# Side-chain changes in a minibinder against UreE

The target was the urease accessory protein UreE from Magnetococcales.

Target sequence: MILLTSFADADAPQAVLTLSLTWQERAYSRLQSRLSSGDAVILMLPHGTHLQDGDRLWSDDGRVVQVEAALESLLRVEADDPRLLLRAAYHVGNRHAPLQVGEGFLLLPEDELLAALLRQLGCRVTAVRAPFEAERGAYAGGHHHHDEDEEEGKGHTPHIHAFG

Starting binder sequence: QEEEEELEEEYERLMELARKYMKRKRRMAASGGEGSEEEERELEKMLEKIIERFDRIQKEEEEKEFQEQQ

Structure prediction before any mutation:
Amino acid sequence: MILLTSFADADAPQAVLTLSLTWQERAYSRLQSRLSSGDAVILMLPHGTHLQDGDRLWSDDGRVVQVEAALESLLRVEADDPRLLLRAAYHVGNRHAPLQVGEGFLLLPEDELLAALLRQLGCRVTAVRAPFEAERGAYAGGHHHHDEDEEEGKGHTPHIHAFG
Amino acid sequence: QEEEEELEEEYERLMELARKYMKRKRRMAASGGEGSEEEERELEKMLEKIIERFDRIQKEEEEKEFQEQQ
Repeated sequence: MILLTSFADADAPQAVLTLSLTWQERAYSRLQSRLSSGDAVILMLPHGTHLQDGDRLWSDDGRVVQVEAALESLLRVEADDPRLLLRAAYHVGNRHAPLQVGEGFLLLPEDELLAALLRQLGCRVTAVRAPFEAERGAYAGGHHHHDEDEEEGKGHTPHIHAFG
Repeated sequence: QEEEEELEEEYERLMELARKYMKRKRRMAASGGEGSEEEERELEKMLEKIIERFDRIQKEEEEKEFQEQQ
């Protein structure tokens, strides 16, 4: 069992282990999982922590673990008309579904009803396996790498906000 | 609700225990040598306690979420 309790600083050694987490799992501040090595791990971060793809964590054995966004079952939404993608995003948001906004495409978790709706609008909707990072709400707590830099020289535990 | 606050407070205390564990483990790794077997045994006990308390907190949170779905 390995503990992950803090972010590694920018000067930490290169990560030699990875922790693959879904978007929803990255929003949890505490969970059990497994590293790329197969070792069991407990993630114990301050309440409100949101992990991002590429974040690096200290393990209790002194190694650096890199967080990866796991591949998830998603819908990829495309349209030749940019206004159609804007309408698609509006409808997904109106149903309170999480959404990732890309360049010329949208991603959202598999949802049969939303897929049908978006196809009726004229979008191309395909099932894909890809990493996912939903668009945050306007008041979602900021997970900034800069917050970690601001703690220099004080010995404070890093403060990390959960994505809610 | 007071129950949610109690679980968060318990988690905060668990975080403090985990920080103490991490600090002691780092110090032992830097020192090495004599007495390390007893210190290793004490660190293993601390880790087991951390895991046990974490599992309890997680189980209580899951049960609460399940009841709220009812």

All structures and binding outcomes below were computed predictions, not measurements.

## 1. Y11Q/E61K

Binder Y11 lay against target R30 and M44 and hydrogen-bonded to the L45 backbone, while binder E61 formed a salt bridge with R30. Relative to the starting design, the first baseline, Y11Q/E61K greatly lowered predicted affinity. The candidate could not be placed reliably on the target. Losing an aromatic ring and bringing a positive charge near arginine may both have contributed.

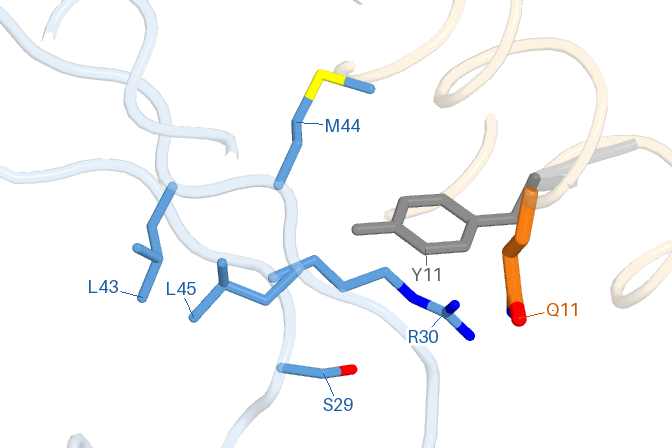
Y11Q overlaid on the baseline pose, with the old side chain gray, the new one orange, and target residues including R30, M44 and L45 blue. Only one of the repeated predictions is pictured each time, with dashes for its possible hydrogen bonds; the text follows the consensus of the predictions, so the two can differ.

## 2. E8Y/F54V/Q58G

Binder E8 paired with target R30 and touched target H47. Binder F54 covered target R30, L31, Q32, I42 and M44, and binder Q58 grazed R30 and L31. For this candidate, binding was expected to be weaker than the baseline's. The pose shifted, Y8 kept only target H47, and V54 reached only Q32 and I42. Valine was probably too small for this patch, although the lost salt bridge could also have mattered.

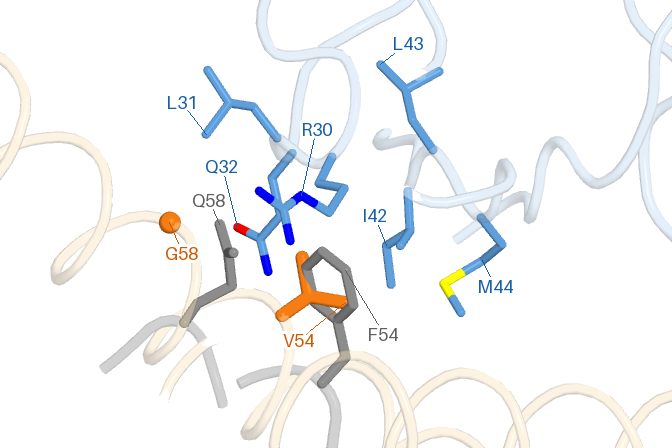
F54V and Q58G beside target R30, L31, Q32, I42 and M44.

## 3. L47F

Binder L47 rested on target L3. In the prediction, L47F appeared inconsequential for binding, and it was not kept. The binder shifted and F47 met target M1 instead, apparently trading one hydrophobic contact for a comparable one.

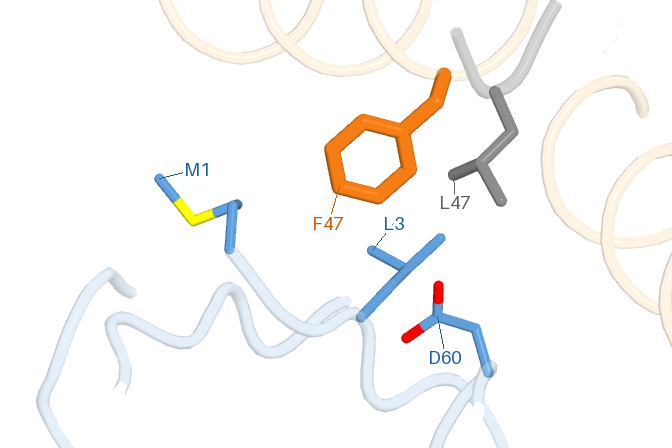
L47F with target M1, L3 and D60.

## 4. A18L/E61Q

Binder A18 only brushed target T5 and M44, and binder E61 paired with target R30. Were the binder to take on A18L/E61Q, the predicted result would be a large loss of binding. No dependable complex emerged. Leucine may have crowded a space suited to alanine, and neutral glutamine could not have preserved the salt bridge.

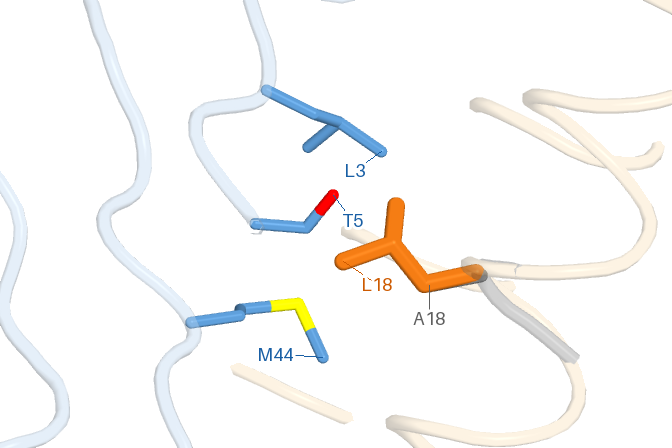
A18L overlaid on the baseline pose near target L3, T5 and M44.

## 5. E8L/L14Y/Y21S

Binder E8 engaged target R30 and H47, binder L14 touched target M44, and binder Y21 lay against target L3 and D60, hydrogen-bonding to the latter. E8L/L14Y/Y21S sharply lowered modelled affinity relative to the baseline. The binding geometry was uncertain, and with three contact sites altered together, the loss could not be assigned to any one.

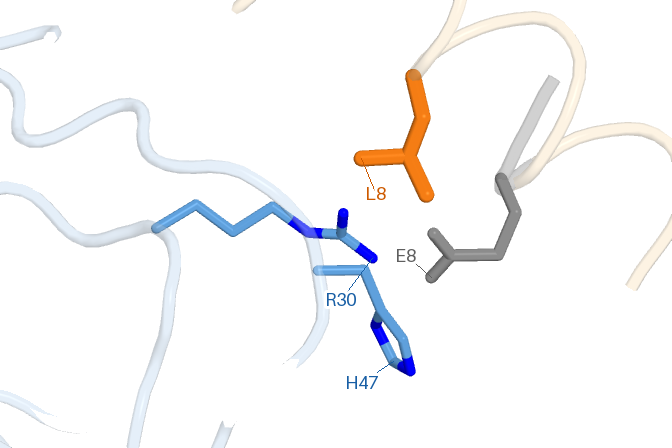
E8L overlaid on the baseline pose near target R30 and H47.

## 6. M15L

Binder M15 sat against target M44 and L45. For the M15L candidate, binding was expected to be stronger than the baseline's, and it became the new baseline. L15 contacted target M44 and P46. Branched and less flexible than methionine, leucine may have fitted this nonpolar surface at a smaller cost in lost motion.

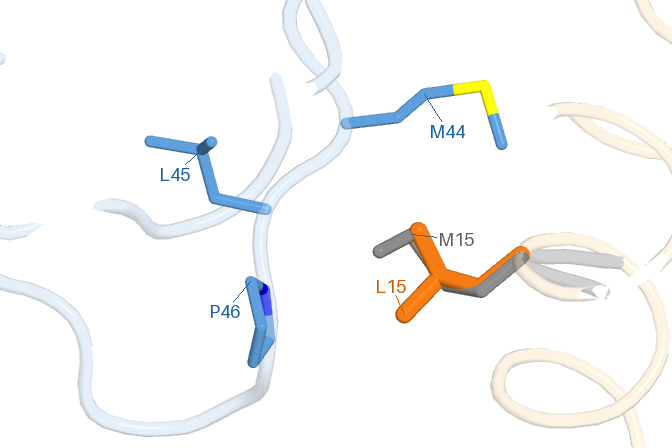
M15L with target M44, L45 and P46.

## 7. E6R/D55E

Binder E6 had no persistent target contact, whereas binder D55 hydrogen-bonded to target Q32. E6R/D55E appeared to make little difference to computed binding, so the baseline stood. R6 remained unengaged and E55 only skimmed Q32, suggesting that the hydrogen bond had contributed little.

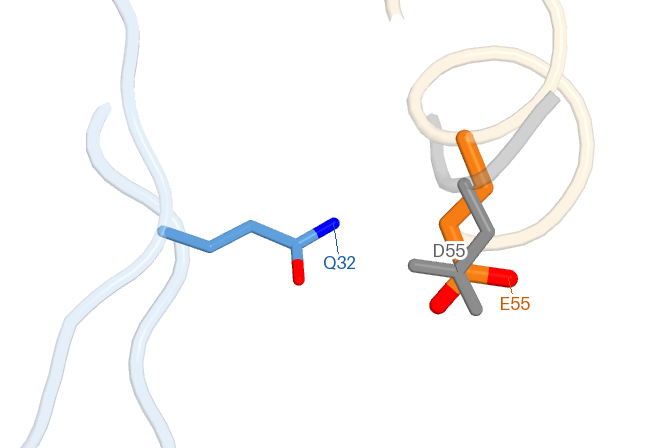
D55E beside target Q32.

## 8. Y11F/R26T/D55E

Binder Y11 touched target R30, M44 and L45 and hydrogen-bonded to the L45 backbone. Binder R26 had no regular partner, and binder D55 bonded to target Q32. Adopting Y11F/R26T/D55E was predicted to bring a loss of binding. F11 retained R30 and M44 but lost L45, T26 stayed free, and E55 scarcely reached Q32. The missing tyrosine hydroxyl was a plausible cost in this setting, though it was not tested alone.

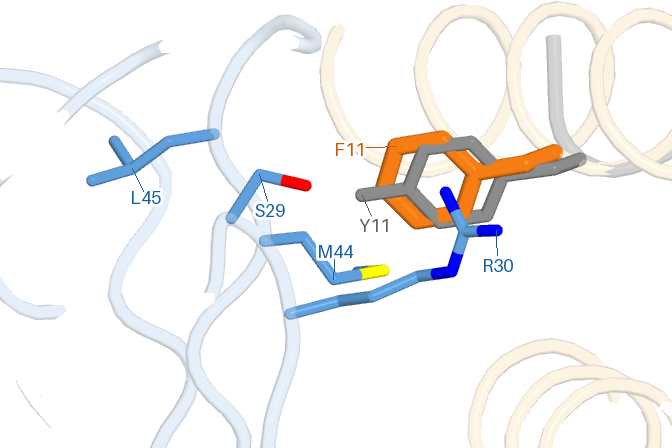
Y11F with target S29, R30, M44 and L45.

## 9. K25N

Binder K25 lay along target D60 and formed a salt bridge with it. Relative to the baseline, K25N greatly lowered predicted affinity. No trustworthy pose was obtained. This particular baseline probably relied on the charge pair to hold its first helix against the D60 loop, and the shorter, neutral asparagine could not supply it.

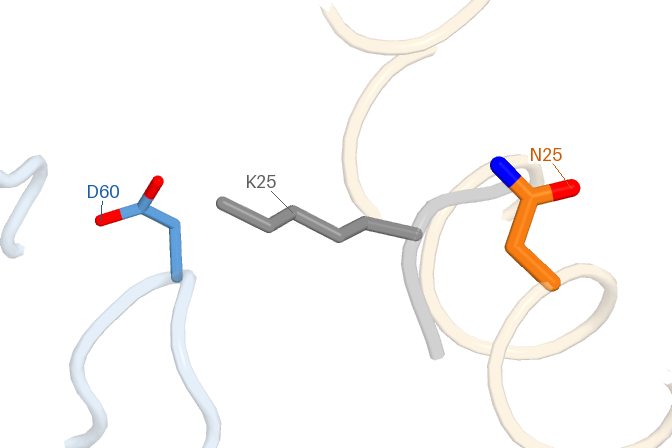
K25N overlaid on the baseline pose near target D60.

## 10. A18L/I50K/E68T

Binder A18 contacted target M44, binder I50 contacted target L3, and binder E68 had no stable contact. For this candidate, binding was expected to be far weaker than the baseline's. L18 reached target I42 and M44, but neither K50 nor T68 engaged the target. The pose shifted, and binder Y21 and K25 lost contacts with target D60. Added bulk at position 18 may have displaced the helix, while lysine was probably a poor partner for nonpolar L3.

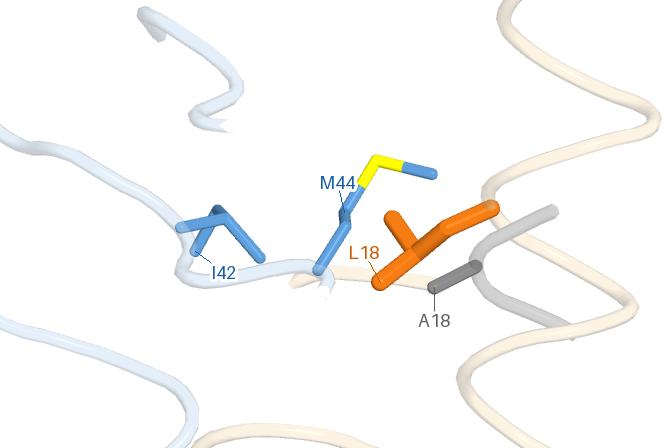
A18L with target I42 and M44.

## 11. E12R/I50R

Binder E12 made marginal contact with target H47, and binder I50 rested on target L3. E12R/I50R appeared severely detrimental to predicted binding. The complex was too uncertain to assign contacts. As in candidate 10, a charged residue replaced isoleucine at position 50, suggesting a need for hydrophobic packing there, although neither candidate isolated that change.

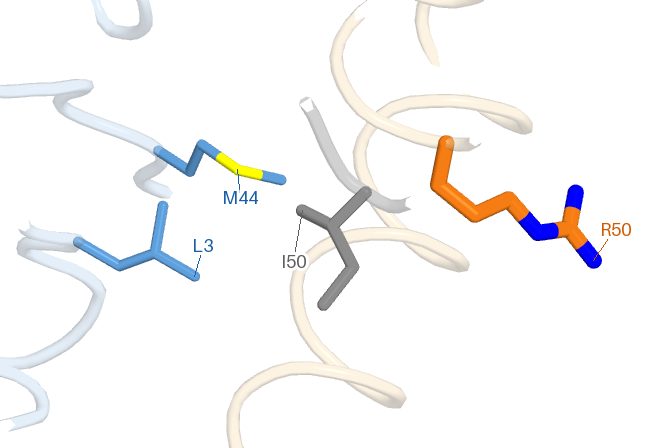
I50R overlaid on the baseline pose near target L3 and M44.

## 12. Y11F/L47H/Q58M

Binder Y11 contacted target R30, M44 and L45, including the backbone hydrogen bond. Binder L47 touched target L3, and binder Q58 grazed target R30 and L31. Taking on Y11F/L47H/Q58M was predicted to improve binding, and this candidate became the baseline.

F11 lay against target S29, R30 and M44. Binder H47 touched target M1 and L3 and hydrogen-bonded to the M1 backbone, while M58 met target R30 and H159. These gains on the second helix may have outweighed the losses, which included the L45 hydrogen bond and the salt bridge from binder K25 to target D60.

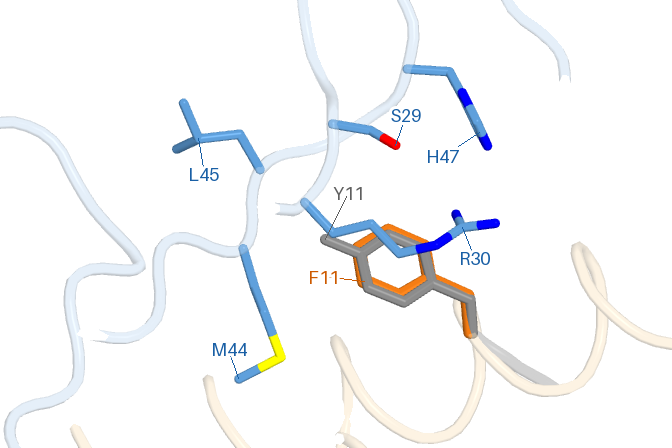
Y11F with target S29, R30, M44, L45 and H47.

## 13. M22A/K25N

Binder M22 lay across target W58, S59 and D60, while binder K25 now hardly reached D60. M22A/K25N raised predicted affinity relative to the baseline, and both changes were carried forward. A22 touched D60, N25 hydrogen-bonded to its backbone, and binder R26 gained contacts with target D60 and G62.

The smaller alanine may have let the helix settle against this loop, within asparagine's reach. Unlike in candidate 9, there was also no salt bridge left to lose at position 25.

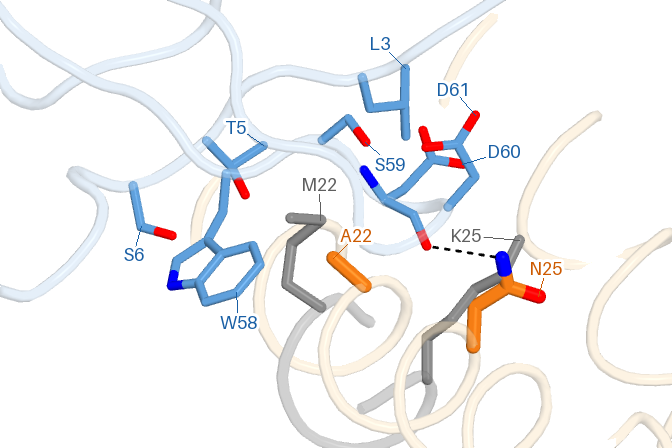
M22A and K25N with target W58, S59, D60 and D61.

## 14. Y21R/E61Y

Binder Y21 touched target L3 and D60 and hydrogen-bonded to D60, while binder E61 paired with target R30. For this candidate, binding was expected to be weaker than the baseline's. R21 formed a salt bridge with D60 but lost L3, and Y61 hydrogen-bonded to R30. The new charge pair apparently did not repay the loss of ring packing and of the salt bridge to R30.

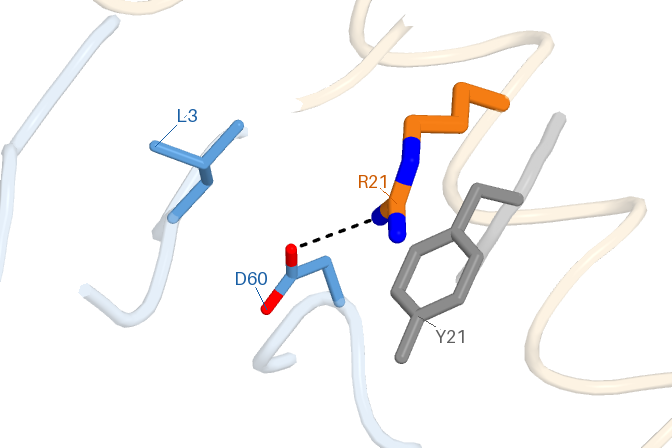
Y21R with target L3 and D60.

## 15. K20E/A29V

Binder K20 had no lasting target contact, and binder A29 only brushed target D61. K20E/A29V appeared inconsequential for modelled binding and was not retained. E20 remained unengaged and V29 still just grazed D61, consistent with both positions being peripheral.

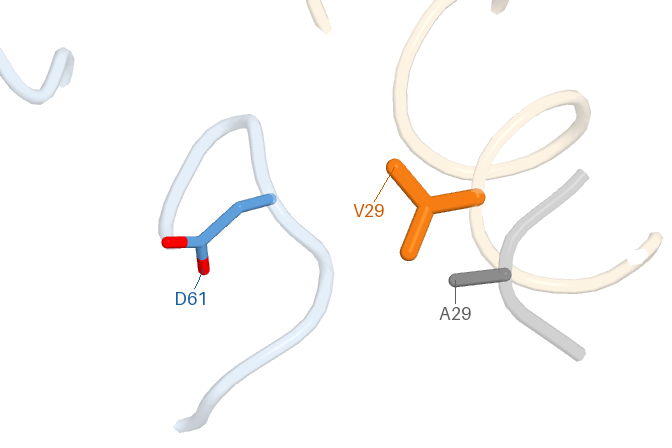
A29V beside target D61.

## 16. D55E

In this baseline, binder D55 made only slight contact with target Q32. Were the binder to take on D55E, the predicted result would be essentially no change in binding, so the baseline stood. E55 found no consistent partner, and there had probably been little to lose.

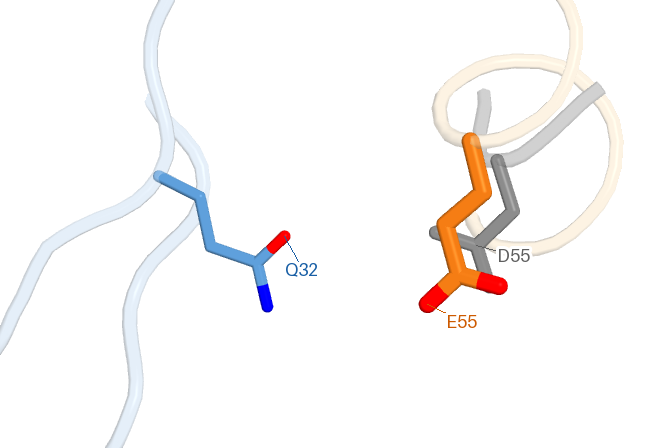
D55E with target Q32.

## 17. E8R/Y21S

Binder E8 formed a salt bridge with target R30, and binder Y21 spanned target L3 and D60. Relative to the baseline, E8R/Y21S lowered computed affinity. R8 touched target H47 instead of R30, and S21 made no sustained contact. Binder H47 gained a hydrogen bond to target D60, which apparently could not offset the lost charge pair and ring.

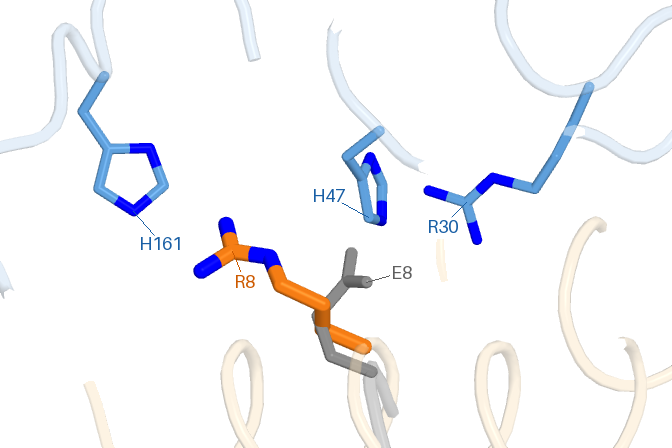
E8R with target R30, H47 and H161.

## The resulting design and the target's preferences

The best design overall was candidate 13, which carried Y11F/M15L/M22A/K25N/L47H/Q58M. It was predicted to bind far better than the starting design, with a confidently modelled interface.

Final binder sequence: QEEEEELEEEFERLLELARKYAKRNRRMAASGGEGSEEEERELEKMHEKIIERFDRIMKEEEEKEFQEQQ

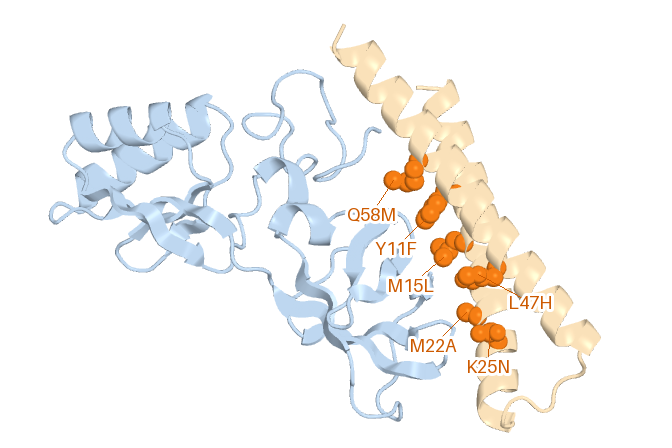
The final complex, with the target pale blue, the binder pale orange, and side chains differing from the start as orange spheres.

The predictions favored a hydrophobic center around target M44, supplied by binder F11, L14, L15 and F54, with binder I50 and I51 extending it to target M1, L3 and I42. Acidic residues at binder positions 8 and 61 paired with target R30, which binder M58 also touched. Binder Y21 offered both a ring for target L3 and a hydroxyl for target D60, while binder H47, N25 and R19 hydrogen-bonded to the target backbone at M1, D60 and T5, respectively.

Only M15L improved predicted binding as a single change. The other gains came in groups, and Y11F and K25N each appeared in both better and worse candidates, so the predictions supported F11 alongside binder H47 and M58, and N25 alongside a small residue at position 22 in that same background. Judging from combined changes, they favored avoiding bulk at binder position 18, positive charge at 50, loss of the acids at 8 and 61, and loss of the aromatic rings at 11, 21 and 54.